Mutating a minibinder against archaeal ThiS

Target, the archaeal thiamine biosynthesis protein ThiS: MITVKLTPHKEIKKVEWEEGLTVKDILSESKWSSTSIQTFVNNVPTGEDKELKDGDELVLVPIVGGG

Starting design, a 90-residue minibinder: SPASYLPSDKEIRRFLSKVLPKYRGAEFSAEVYRELKRATREALKEFGVERLSEKQAERIAKIALKITGYRILANLLLMILNEIIWEQEQ

Predicted starting complex, target first:
């Protein structure tokens, strides 16, 4: 399972992990795009091509200053 | 009783001077996250902010972006402030 936190709304989603799953795959399932969201995997800012490991935590943060 | 807040841009800039001086570059590691979170908690305590609001977190992050010009750093700070808000509600 991947834990996905959507800030500031305190929403937590669980997504099934599978080999090859990327941040981009999770973003495409949501209403958010990479141009409006900064993503963090295990508290490190990441790009959308990052492959996720089982148990990873993904945090979605709306980009400061709008957009 | 109400917590002390950061009501003005001047006070927010002073708060950020305590938080941001240890951050020096583009490498955003788990260590940078931990250091920034620790400095933020210490600064909130020093400035008497007992209950941080989402509106304050956004304002702080916007000013951090203005000061530094680094959107990723400002977004990391916003993530940390949001985590602190969540912890306050546990």

The site on ThiS combines strand residues, including T7, Q38, F40, V59 and V61, with loops bearing P8 and K10, N43 and P45, and I63 to G65. The binder meets it mainly through helix 4, from R71 to E89. Helix 3 reaches target P8 and V64, while binder F28 and Y33 touch target P45 and N43, respectively.

All structures here are modeled, and every effect on binding is a prediction drawn from them, not a measurement. Each variant is made from and compared with the baseline, the best design so far. Mutations always refer to the binder.

1. Y33L+K62W+N75H changes a tyrosine against target N43, a lysine against target V64, and an asparagine that touches target Q38 and hydrogen-bonds to the V64 backbone. Predicted affinity falls sharply. The model finds no reliable placement for the binder, and the loss cannot be assigned to any one mutation.

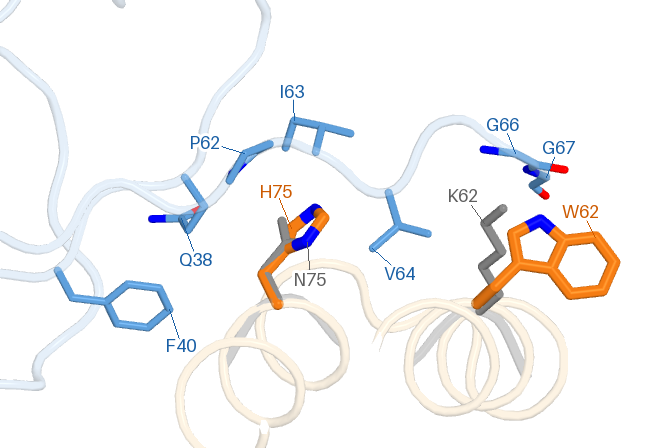
N75H and K62W, with old side chains gray, new ones orange, and target residues, including Q38, F40 and V64, blue. Throughout, dashed lines are the polar contacts of just the one model drawn; the description keeps to bonds found in a majority of the models.

2. Y33F+E54Q+R71K alters residues that touch target N43, P8 and I63, respectively; R71 also hydrogen-bonds to the target's V64 backbone. The combination is computed to be unfavorable. Its bound geometry is uncertain. Though conservative, each swap removes something that could matter: a hydroxyl, a negative charge or a guanidinium group.

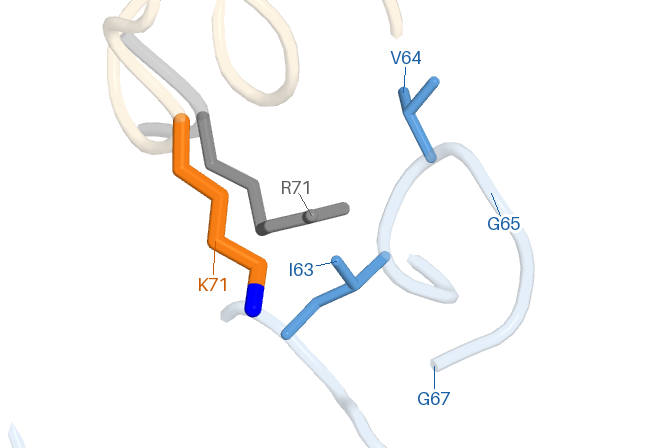
R71K beside target I63, V64 and G65.

3. A61F+L78N+E89Q replaces an alanine against target V64, a leucine against target V61 and V64, and a glutamate salt-bridged to target K10. This variant is predicted to bind far worse, with no trustworthy pose. Crowding, a polar amide among valines and a lost charge pair are all possible causes.

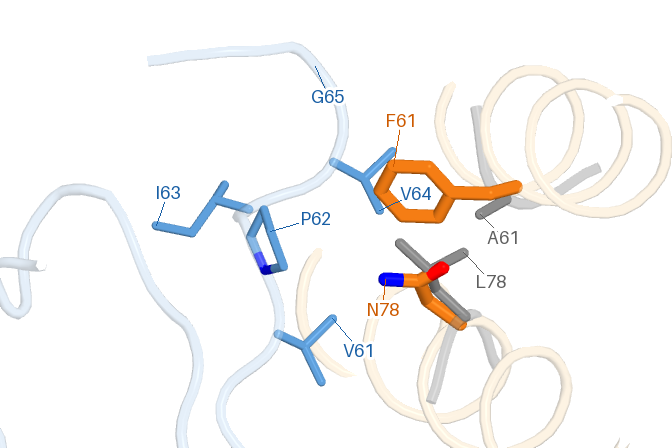
L78N and A61F laid onto the earlier design's pose, with target V61 through G65.

4. A61I changes only the helix 3 alanine that rests on target V64. The predicted effect is negative. The complex is too uncertain to read, but a larger, branched side chain may not fit where a methyl group sits, which would also agree with variant 3.

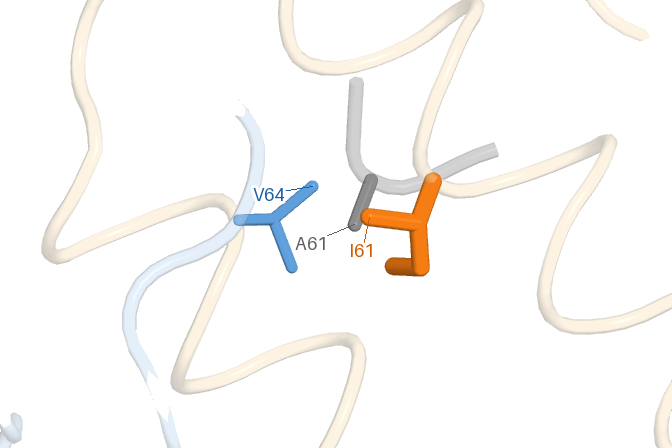
A61I next to target V64.

5. I72L moves the branch point of a helix 4 side chain lying against target P45. It comes out behind in the prediction. Leucine only grazes target Q38 and P45, and binder W86 loses contact with target K5. Since the two side chains are isomers, shape is the likely cause.

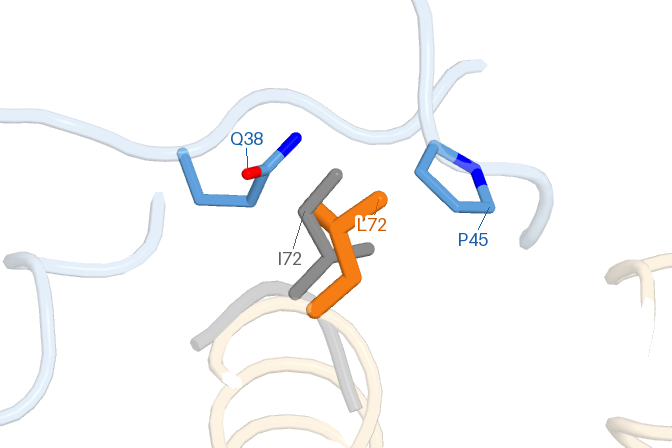
I72L with target Q38 and P45.

6. Y33I puts a branched aliphatic residue in place of the helix 2 tyrosine touching target N43. Predicted affinity falls steeply, and the binder has no dependable placement. Isoleucine may lack the reach or flat surface that the ring supplies.

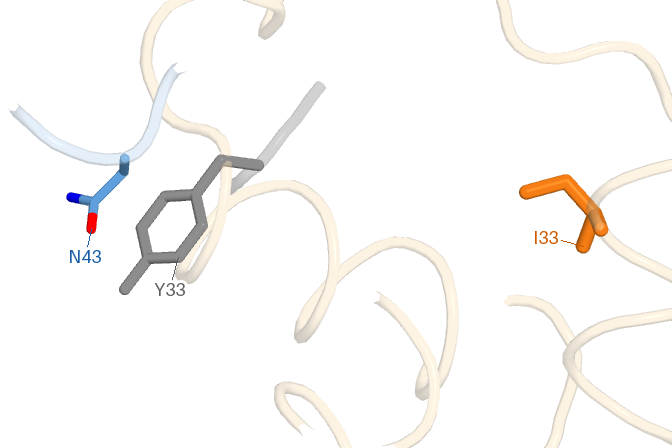
Y33I laid onto the earlier design's pose, near target N43.

7. Y33R gives that same neighbor of target N43 a long, positively charged side chain. The mutation is computed to be strongly unfavorable. Again the pose is unresolved, but the result suggests that length and hydrogen-bonding ability cannot stand in for tyrosine.

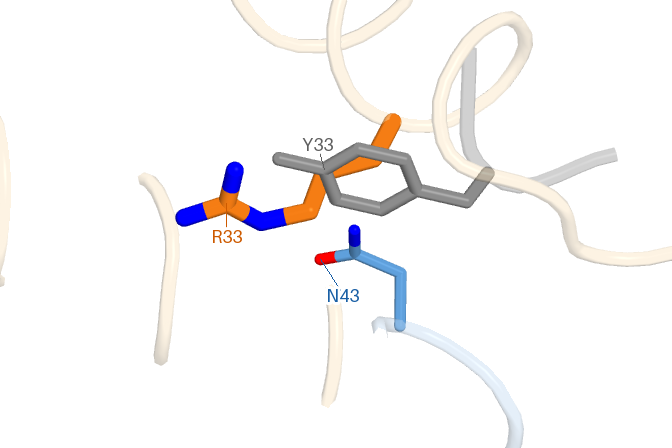
Y33R beside target N43.

8. I85A trims a helix 4 residue that just brushes target K10. Predicted affinity is essentially unchanged, and the starting design remains the baseline. Alanine makes no lasting target contact, so this position seems peripheral. Binder W86 again leaves target K5, suggesting that this contact is not what costs variant 5.

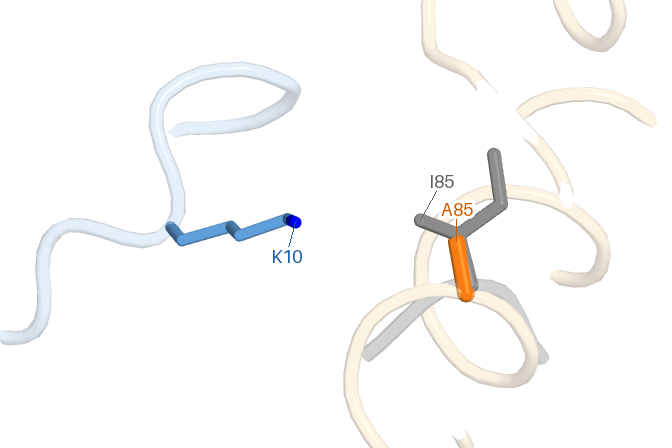
I85A near target K10.

9. L78M substitutes flexible methionine for the helix 4 leucine against target V61 and V64. The variant comes out about level in the prediction and is not kept. Methionine touches the same valines, so this spot apparently accepts another hydrophobic side chain of similar size.

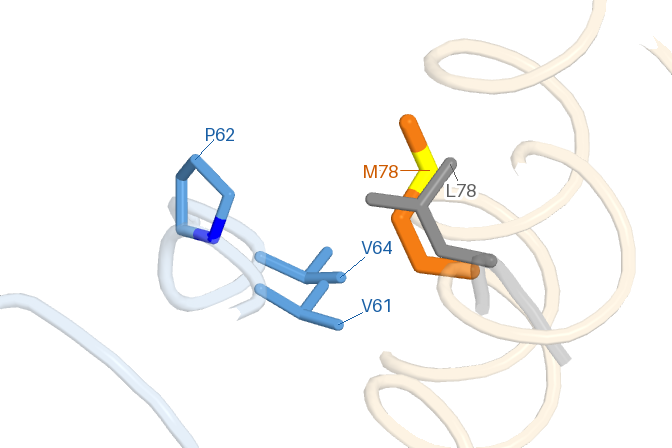
L78M with target V61, P62 and V64.

10. M79F replaces the helix 4 methionine nestled among target F40, N43, V59 and V61. It is predicted to bind worse. Phenylalanine keeps all those neighbors, so the contacts alone do not explain the drop. A rigid ring may follow this surface less closely than a flexible chain.

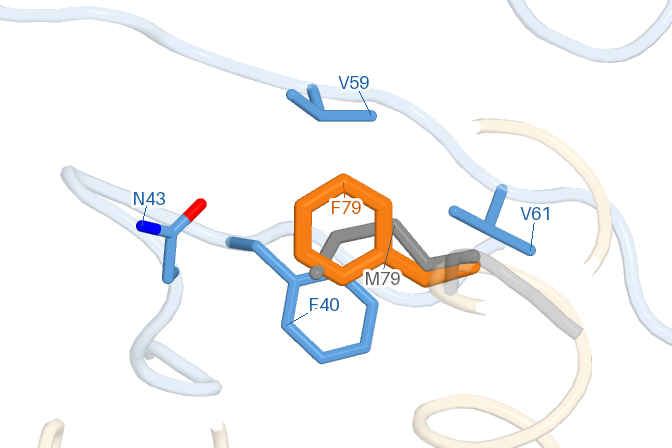
M79F among target F40, N43, V59 and V61.

11. F28L exchanges the loop phenylalanine on target P45 for a smaller hydrophobic residue. Predicted affinity rises, and F28L joins the baseline. Leucine still rests on P45, so the contacts offer no clear explanation; perhaps it lets the binder's loop settle more comfortably.

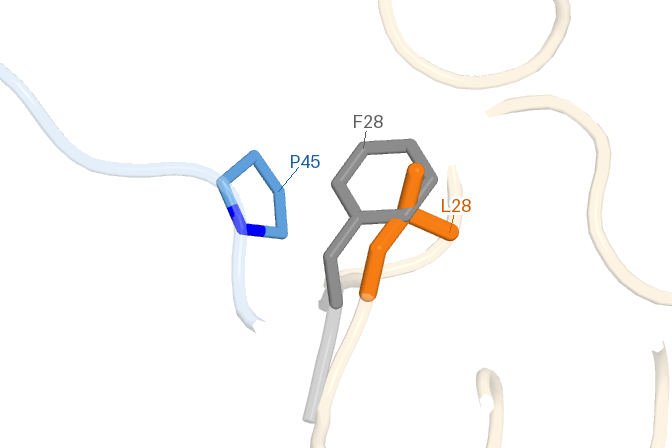
F28L next to target P45.

12. Y33E introduces a negative charge where the helix 2 tyrosine meets target N43. The predicted effect is strongly negative. Glutamate still touches N43, so that contact is evidently not enough. With isoleucine and arginine also faring badly, the ring probably matters, either at the interface or in supporting the binder's fold.

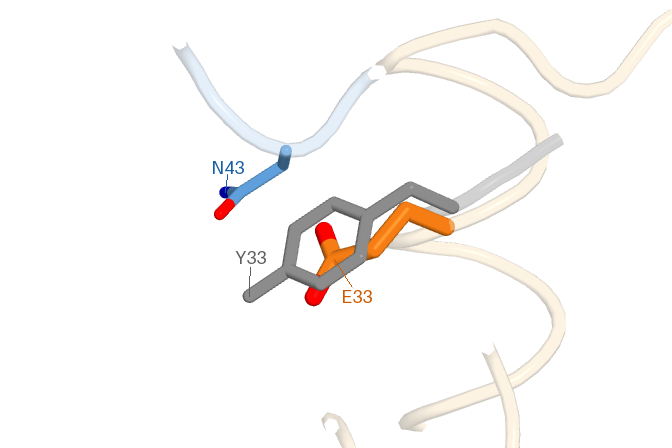
Y33E beside target N43.

13. N75Y enlarges the helix 4 asparagine, which in this baseline touches target Q38 and V64 and hydrogen-bonds to the V64 backbone. Predicted affinity falls. Tyrosine retains the hydrogen bond and meets target Q38, V61 and I63, but binder A61 and L65 lose target V64, and binder R71 loses target I63. The bulky ring may hold its neighbors away from that loop.

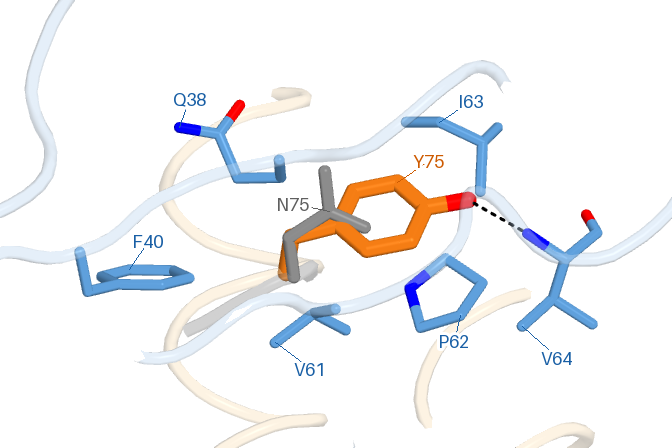
N75Y with target Q38, F40 and V61 through V64.

14. N75K swaps the same amide, beside target Q38 and V64, for a long cationic chain. It comes out far behind in the prediction, without a credible bound arrangement. Together with the tyrosine and histidine variants, this suggests that the position suits a compact, neutral side chain.

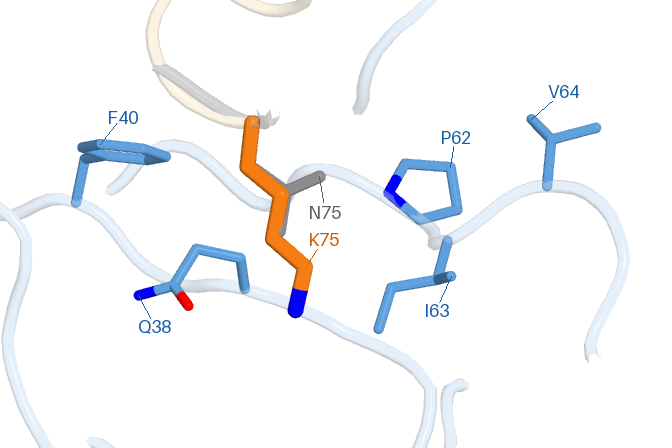
N75K with target Q38, F40 and P62 through V64.

15. W86E replaces the helix 4 tryptophan lying against target K10. The change is computed to be unfavorable. Glutamate gives up that packing for a salt bridge to target K5, while binder N75 gains a hydrogen bond to target Q38. Polar pairings compete with water, and these probably do not repay the loss of a broad ring against lysine.

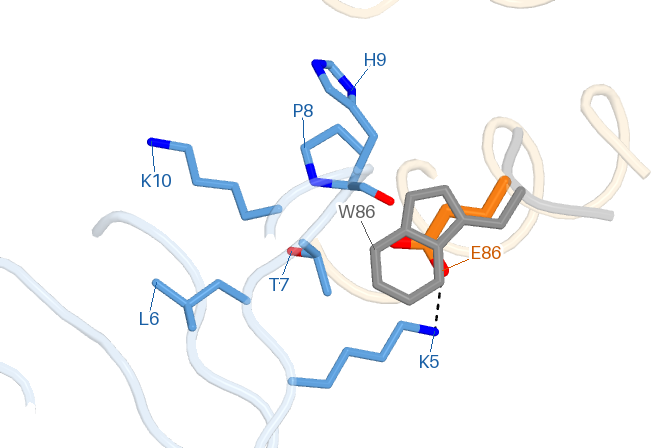
W86E alongside target K5 through K10.

16. E54Q neutralizes the helix 3 glutamate touching target P8. Predicted binding holds roughly steady, and the baseline stays. Glutamine makes the same contact, so the charge seems unimportant. This points toward Y33F or R71K as the trouble in variant 2, although that variant has a different baseline.

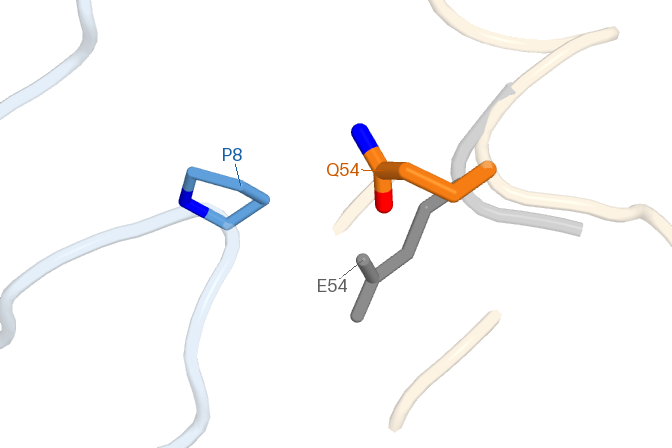
E54Q next to target P8.

17. N82D turns the helix 4 amide against target T7 and P8 into a carboxylate. This variant is predicted to bind better, and N82D is carried forward with F28L. Aspartate touches and hydrogen-bonds to T7, while binder N75 gains contact with target I63 and a hydrogen bond to the target's P62 backbone. A charged acceptor plausibly suits the threonine and may reseat the helix slightly.

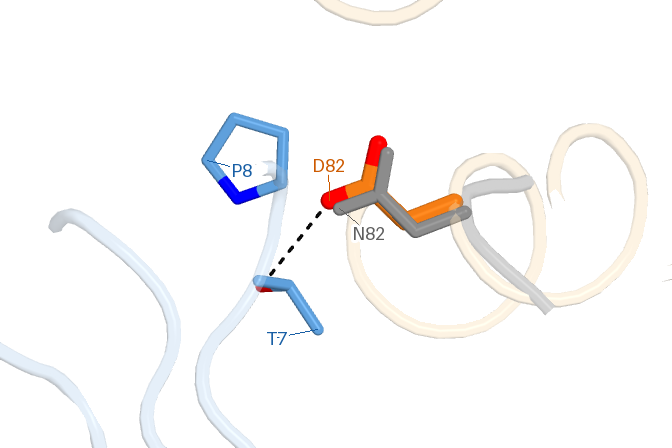
N82D with target T7 and P8.

18. E58Y+R71Q+L78Y changes a helix 3 glutamate with no stable target contact, the arginine touching target I63 and bonded to the V64 backbone, and the leucine on target V61 and V64. The predicted effect is positive, and all three enter the baseline. Y58 lies against target V64 and hydrogen-bonds to the G65 backbone, Q71 preserves arginine's contacts, and Y78 spans target T7, P8 and V64. Binder K62 gains contact with V64 as L65 and A74 lose it, and binder N75 gives up its bond to target P62. The tyrosines may cover the target's loops more fully, but no mutation can be credited individually.

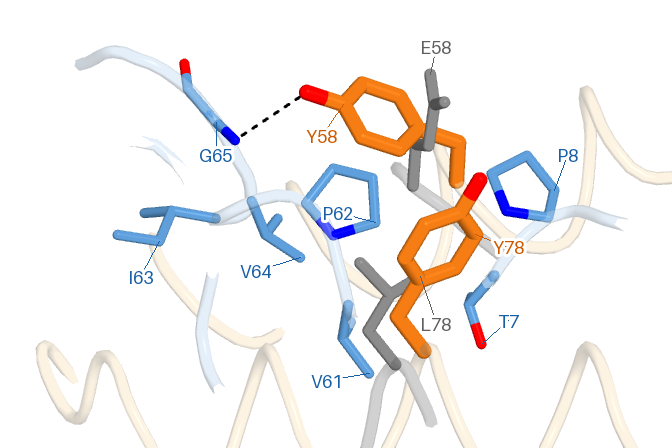
L78Y and E58Y with target T7, P8 and V61 through G65.

The best design overall is variant 18, carrying F28L+E58Y+R71Q+L78Y+N82D. It is predicted to bind far better than the starting design, and its interface is modeled with confidence.

Final sequence: SPASYLPSDKEIRRFLSKVLPKYRGAELSAEVYRELKRATREALKEFGVERLSEKQAYRIAKIALKITGYQILANLLYMILDEIIWEQEQ

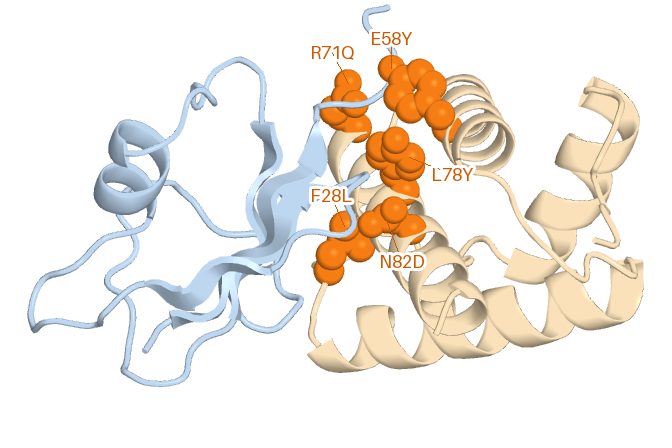
The whole final complex, with the target pale blue, the binder pale orange, and side chains that differ from the start as orange spheres.

Against this site, the predictions favor a helix with a hydrophobic center and compact polar residues on either side. Binder L76 and M79 together cover target F40, V59 and V61, with methionine preferred to phenylalanine at 79. Binder N75 hydrogen-bonds to the target's V64 backbone, and aspartate is preferred to asparagine at 82, facing target T7. The target loop from I63 to G65 is well served by binder Y58, Q71 and Y78, which offer both packing and backbone hydrogen bonds, though the evidence supports them only as a set.

Around that center, the predictions favor binder L28 and I72 against target P45, Y33 against target N43, and W86 against target K10. Binder positions 54 and 85 tolerate the substitutions tried. The computed results argue against aliphatic or charged replacements at 33, added bulk at 61, large or cationic residues at 75, and trading the ring at 86 for a salt bridge.